# Reshaping a Minibinder for Flavodoxin

A phenylalanine sits in a loop of bacterial flavodoxin, offering an aromatic ring amid a surface rich in aspartates and serines. This site is the target of an 86-residue helical minibinder. Every structure and every effect on binding described here is predicted by computation rather than measured.

Target sequence: MSKIGIYYGSTTGNTQEVAEEIAKKLNVDKSDLHDVAKANSDFSSYSTILFGSSTLGFGDLQDDWEDYIGKVKSADLSGKKVALFGCGDSSSYSDTFCDAVGKIYQTVKDKGCQLIGQVSTEGYTYDSSEALVNGQFVGLLIDNDNESDMTDERISNWVENLKKEI

Starting binder: PSKEFEEFLEEALEETKEKIEKFLENHPPNEETKKRIIKILEDMAAFDRYQKRKFRKKYGKELSDEELEFFKKVFNKLADELEKLN

Predicted structure:
Amino acid sequence: MSKIGIYYGSTTGNTQEVAEEIAKKLNVDKSDLHDVAKANSDFSSYSTILFGSSTLGFGDLQDDWEDYIGKVKSADLSGKKVALFGCGDSSSYSDTFCDAVGKIYQTVKDKGCQLIGQVSTEGYTYDSSEALVNGQFVGLLIDNDNESDMTDERISNWVENLKKEI
Amino acid sequence: PSKEFEEFLEEALEETKEKIEKFLENHPPNEETKKRIIKILEDMAAFDRYQKRKFRKKYGKELSDEELEFFKKVFNKLADELEKLN
Repeated sequence: MSKIGIYYGSTTGNTQEVAEEIAKKLNVDKSDLHDVAKANSDFSSYSTILFGSSTLGFGDLQDDWEDYIGKVKSADLSGKKVALFGCGDSSSYSDTFCDAVGKIYQTVKDKGCQLIGQVSTEGYTYDSSEALVNGQFVGLLIDNDNESDMTDERISNWVENLKKEI
Repeated sequence: PSKEFEEFLEEALEETKEKIEKFLENHPPNEETKKRIIKILEDMAAFDRYQKRKFRKKYGKELSDEELEFFKKVFNKLADELEKLN
């Protein structure tokens, strides 16, 4: 059976709310929704793993992700499907929009997993992002600071497309 | 305040200045841009855990409560002064 684990890092609760909505739409149980502040890196029970981070400062990983990323670097992701998501501010931080998602991508891209859940840049306004790779976003990017009215549609569309790839 | 803290604060101010200058290259200096810059300054002062982690990672020691409060006051004062400009 395919099983999904969701791992999120959130400082202000913004990315946690996104992770909870994704879990709801994917029917992921709360026991498989992990805060990286407390999570281990045993991914063996999951066939699909979702990693989510807010972006802090000028393009940095969320606080708890700074410690957790090292655990992901040493984990075995062979044969897993990996999807990425995160929150950023495309207005005040338009040149580092959701860079944390890009940093997680760079950590996982060579670990034997299959990246899924890439997103078109259509409908986004920003200057630059480390999450932009080969003309697409490597995951779901949410801006609740400036575009909160688009969040539900962005999550819903992403999850529906993601279901085809799981 | 320690030499490490003085360097940390100086670096934060320089990074923020460079961010604002780059932002202004592509955005007209209007009230909306002013609000976006104020948000950056306020964020620098609001995320205690972020600043503490950056300091510990770079210097291997803890940022004192007094140093953190001074750091926050510097950025909040910048945000307040900018808000008062027309």

The binder's first helix lays E15, T16 and K19 against target F58. Its second helix meets the target loop around S92 and Y93 through R36, K39, I40 and D43. Its third places Y50 against target L56, G57 and D60, while R49, R53 and K57 face the acidic stretch from D63 to D67.

Each step changes the best design so far, called the template, and is judged against it.

## Step 1: D43L

The D43L mutant should bind the target far less avidly than the template. Binder D43, in helix 2, hydrogen-bonds to target Y93. Leucine is similar in size but cannot accept that bond, and the mutant finds no reliable placement on the target. This suggests that the polar contact helps anchor the binder. D43 stays.

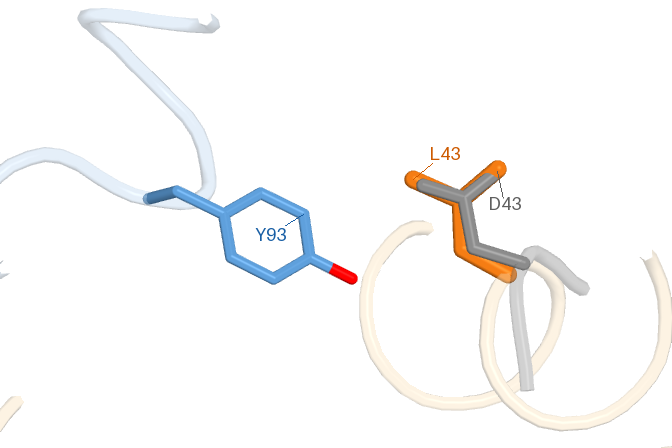
D43L beside target Y93, with the old side chain in gray, the new one in orange and the target residue in blue. Here and below, any dashes link polar atoms that lie close in one sampled model; a bond that most other predictions lack is treated as absent in the text.

## Step 2: K19P+R53E

Consider K19P+R53E, which is predicted to worsen binding greatly. At binder position 19, proline still touches target F58 but loses lysine's contact with Y93 and its salt bridge to D95. In helix 3, glutamate gives up arginine's hold on target D63, E66 and D67. Proline may distort helix 1, and the acidic patch probably repels glutamate, but their effects cannot be separated here. Neither is kept.

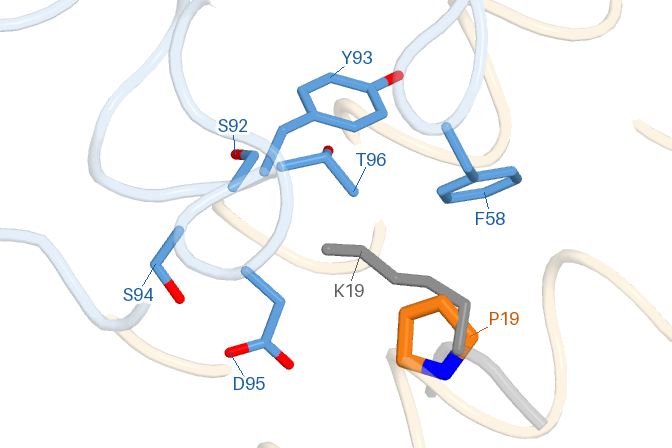
K19P with target F58 and the loop from S92 to T96.

## Step 3: T16M

For the T16M variant, we'd expect binding to be on par with the template's. Threonine and methionine both rest against target F58 from helix 1, so the longer side chain apparently adds little. Binder R53 meanwhile trades its salt bridge with target D67 for pairings with D63 and E66. The template keeps T16.

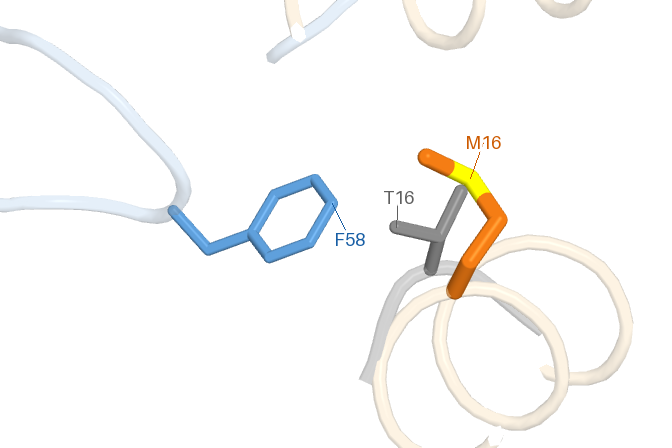
T16M next to target F58.

## Step 4: K39Y

The K39Y mutant should bind less avidly than the template. Binder K39, in helix 2, forms salt bridges with target D89 and D145. Tyrosine instead leans on S92 and Y93, and binder R36 loses its backbone hydrogen bond with S92. The new packing seems a poor exchange for charge pairing, and the change is dropped.

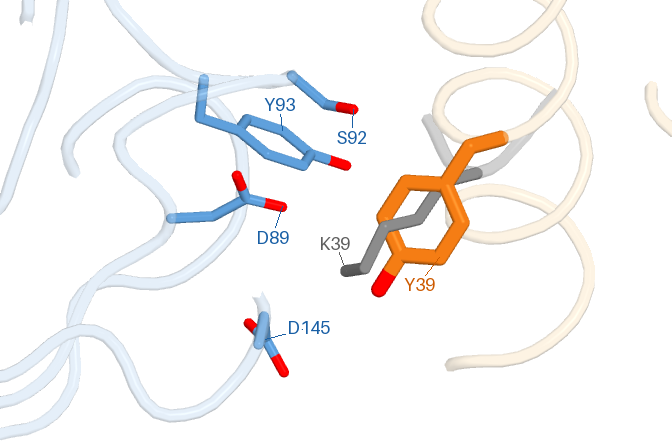
K39Y among target D89, S92, Y93 and D145.

## Step 5: F23L+K39L

Consider F23L+K39L, which sharply worsens predicted binding. Binder F23, in helix 1, only grazes target S91, S92 and S94, and its replacement makes no lasting contact. Leucine at 39 forfeits the salt bridges to target D89 and D145, while binder R36 loses some of its hold on S91 and S92. Given step 4, the missing lysine is the likelier cause. The template stands.

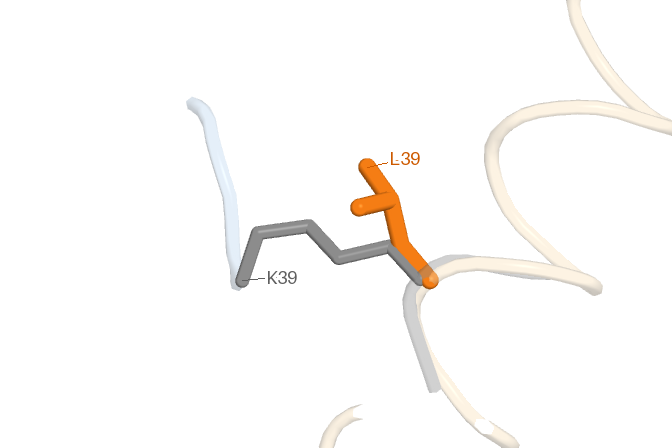
K39L, with the old binder laid onto the new pose and no target residue close enough to draw.

## Step 6: R49Q

For R49Q, we'd expect binding about equal to the template's. Glutamine in helix 3 preserves the packing against target D63 but not the salt bridge to D64. Elsewhere, binder F47 reaches target T11, and binder K39 lets go of D145. The bridge to D64 appears dispensable, but with nothing gained overall, R49 remains.

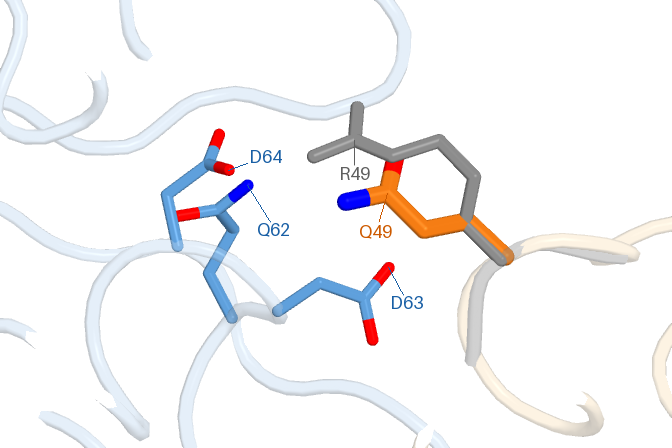
R49Q beside target Q62, D63 and D64.

## Step 7: E11D+N26K

The E11D+N26K mutant should bind more avidly than the template. Both changes lie in helix 1. Position 11 has no persistent target contact before or after, whereas K26 settles against target D127, which asparagine only brushes. A long, positive side chain plausibly suits this acidic edge, although a contribution from E11D cannot be excluded. Both enter the template.

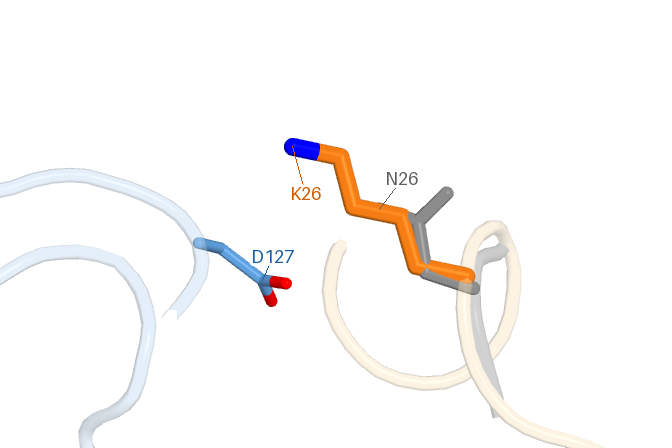
N26K next to target D127.

## Step 8: K39Y+I40L

Consider K39Y+I40L, which is predicted to weaken binding severely. In the template, K39 pairs with target D89 and D145, while I40 nestles against F58, S92 and Y93. The variant has no dependable bound arrangement, so its contacts cannot be read. K39Y is already unfavorable alone, and altering the branching of its neighbor may compound the damage. Both are discarded.

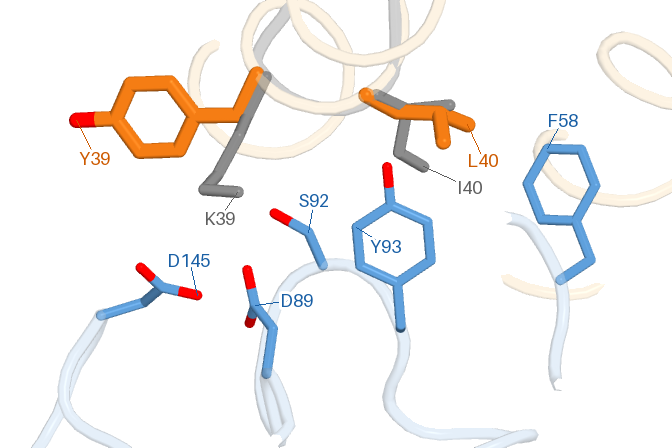
K39Y+I40L laid onto the earlier design's pose, with target F58, D89, S92, Y93 and D145.

## Step 9: K19E+R49Y

For the K19E+R49Y variant, we'd expect weaker binding than the template's. Binder E19 still meets target F58, but puts a negative charge beside D95, lysine's former partner. Binder Y49 keeps contact with target D63 and loses the bridge to D64. Since that bridge seems expendable in step 6, repulsion at position 19 is the more plausible cause, even though binder K26 now pairs with D95. The template is unchanged.

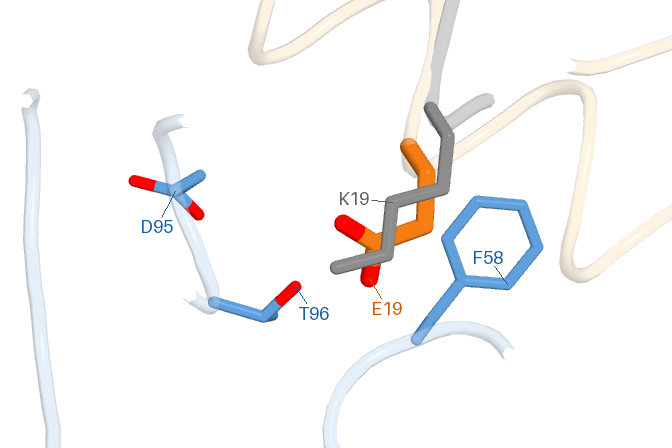
K19E with target F58, D95 and T96.

## Step 10: K19S+R53Y

The K19S+R53Y mutant should hold the target less tightly than the template does. Serine retains contact with target F58 but loses the salt bridge to D95. Tyrosine lies against target D63 and E66, without arginine's bridge to D67 or its hydrogen bond to the D63 backbone. Lost polar contacts at either position could be responsible. Neither change is adopted.

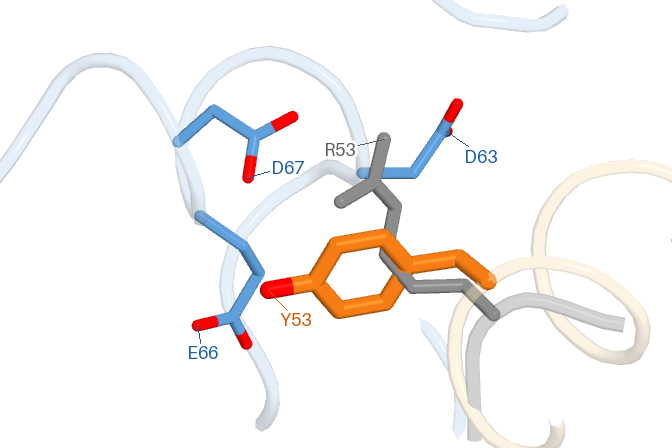
R53Y facing target D63, E66 and D67.

## Step 11: F23L

Consider F23L alone, which improves predicted binding. Leucine skims target S91 and S94 much as phenylalanine does, so local contacts do not explain the gain. Further away, binder K39 picks up target S92, binder F47 reaches L56, and binder R53 switches its salt bridge from D67 to D63. The smaller residue may let the binder seat differently. F23L joins the template, and its result points more firmly to K39L as the problem in step 5.

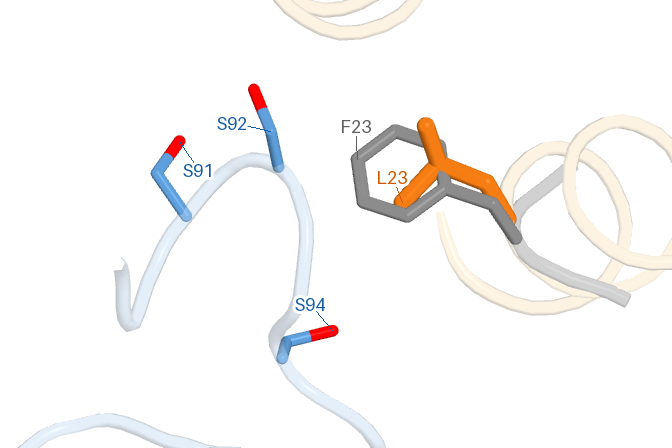
F23L near target S91, S92 and S94.

## Step 12: K19Y+F47M

For K19Y+F47M, we'd expect stronger binding than the template's. Binder Y19 packs against target F58, Y93 and D95 and hydrogen-bonds to the backbone of S92, S94 and D95. Binder K26 takes over the salt bridge to D95, while T16 and H27 gain contact with target F58 and D127, respectively. In a binder loop, M47 keeps target L56 but releases T11 and T12.

Tyrosine's ring and hydroxyl look well matched to aromatic neighbors and an accessible backbone, though this pair does not isolate its effect. Both changes are carried forward.

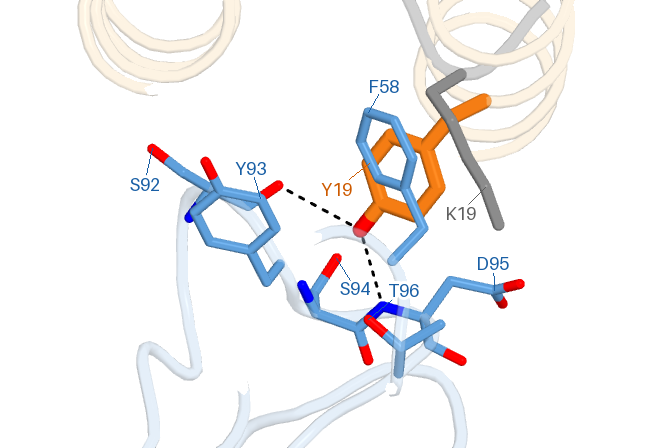
K19Y with target F58, S92, Y93, S94, D95 and T96.

## Step 13: K54R

The K54R mutant should bind much as the template does. Binder K54, in helix 3, makes only glancing contact with target D60, and arginine finds no regular partner. Preserving the charge at so peripheral a position seems to matter little. K54 stays.

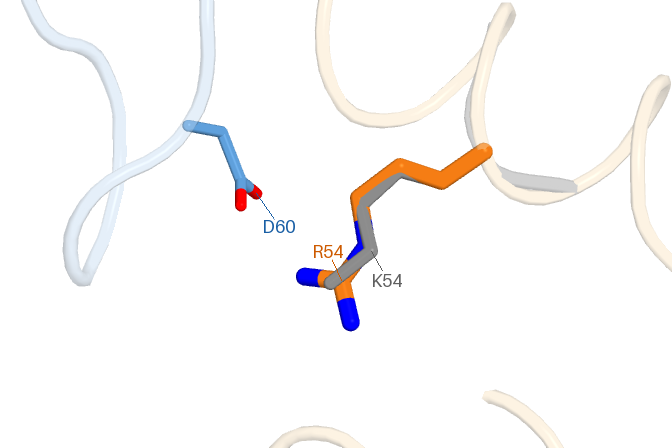
K54R near target D60.

## Step 14: L23K

Consider L23K, which is expected to leave binding about where it is. Where leucine hardly reaches the target loop, lysine packs against S92 and hydrogen-bonds to S94 and the backbone of S91 and S92. However, binder Y19 rearranges its hydrogen bonds, and H27 loses target D127. These shifts, or the cost of stripping water from lysine, may cancel the gain. The template keeps L23.

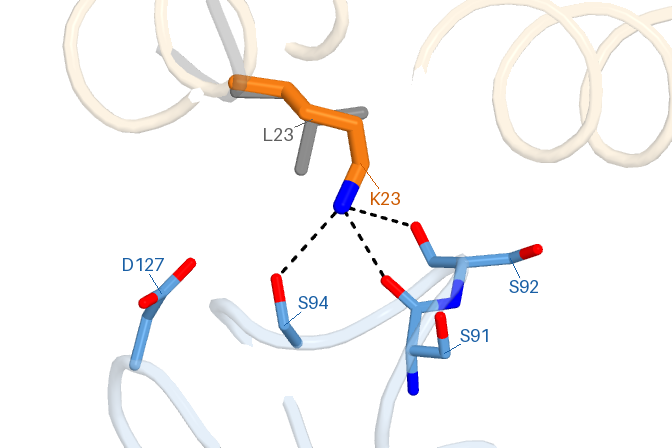
L23K with target S91, S92, S94 and D127.

## Step 15: Y19R+I40F

For the Y19R+I40F variant, we'd expect binding to be weaker than the template's. Arginine touches target F58, bridges to D95 and hydrogen-bonds to T96 and the G57 backbone. Yet tyrosine's bonds to the loop backbone vanish, as does binder K26's bridge to D95. Binder F40 retains target F58 and Y93 but loses S92. Either the lost tyrosine network or the extra bulk at 40 could explain the decline. Neither change is kept.

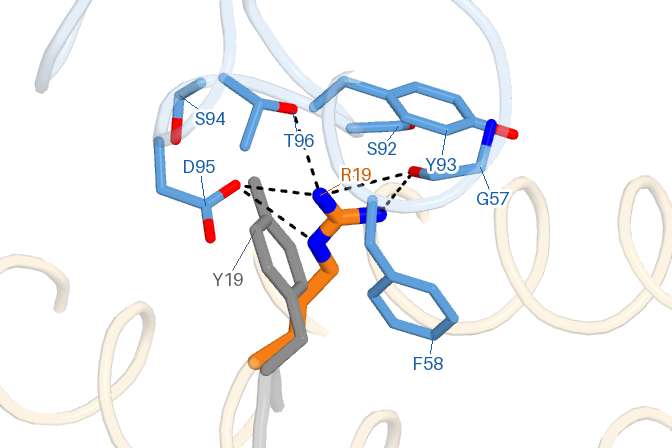
Y19R with target G57, F58 and the loop from S92 to T96.

## Step 16: R53H

The R53H mutant should bind about as avidly as the template. Binder R53 at this point simply rests on target D63 and E66. Histidine keeps those contacts and adds hydrogen bonds to D67 and the D63 backbone, while binder K57 moves its salt bridge from E66 to D67. The acidic patch seems to offer alternative pairings of similar value. R53 remains.

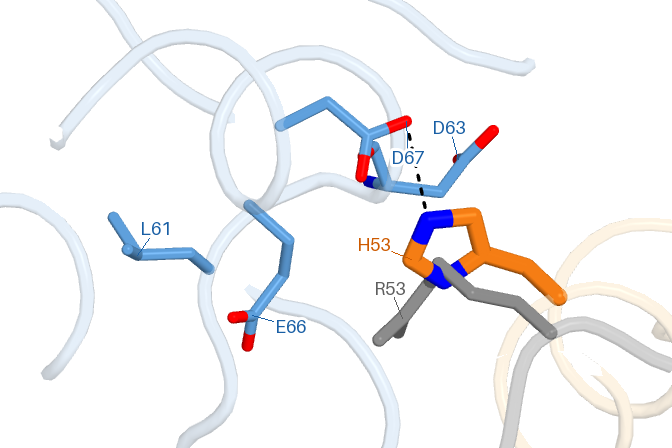
R53H beside target L61, D63, E66 and D67.

## Step 17: E15K+M44A

Consider E15K+M44A, which leaves predicted binding essentially alone. Binder E15 in helix 1 and M44 in helix 2 both flank target F58. Lysine scarcely reaches the ring, and alanine loses the contact. These contacts may be secondary, or the changes may offset each other. The template stays as it is.

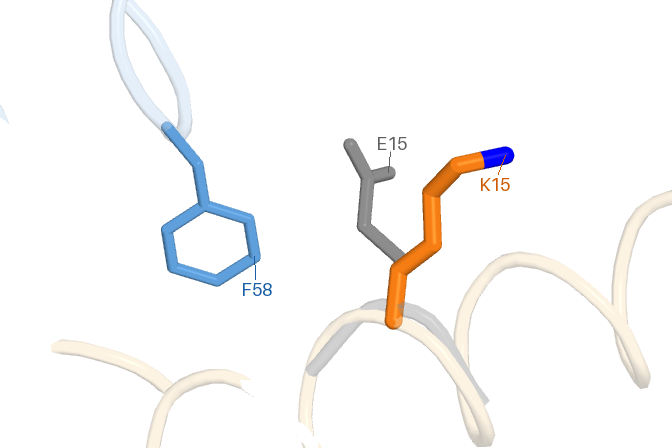
E15K next to target F58.

## What flavodoxin wants from a binder

The best design is the template from step 12, carrying E11D+K19Y+F23L+N26K+F47M. It is predicted to bind far better than the starting design, with a confidently modelled interface.

Final binder: PSKEFEEFLEDALEETKEYIEKLLEKHPPNEETKKRIIKILEDMAAMDRYQKRKFRKKYGKELSDEELEFFKKVFNKLADELEKLN

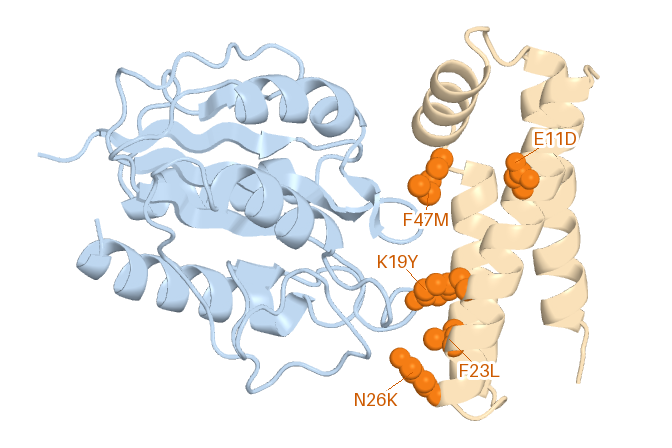
The final complex, with the target in pale blue, the binder in pale orange and side chains that differ from the start as orange spheres.

The predictions favor a binder that covers target F58 and Y93 while satisfying the polar groups around them. On helix 1, the preferred combination has tyrosine at 19 for packing and backbone hydrogen bonds, leucine rather than phenylalanine at 23 (lysine is tolerated), and lysine at 26 near target D95 and D127. On helix 2, they favor a positive side chain at 39 for target D89 and a hydrogen-bond acceptor at 43 for Y93. Isoleucine is the safest choice at 40, though its replacements are tested only in pairs. Binder R36 and Y50 also carry the interface but are never varied.

Helix 3 appears more forgiving, accepting glutamine at 49, arginine at 54 or histidine at 53. The predictions argue against leucine at 43 and against tyrosine or leucine at 39. Less certainly, because the evidence comes from paired changes, they disfavor proline within helix 1 and acidic residues at 19 or 53, where the binder faces the target's own negative charges.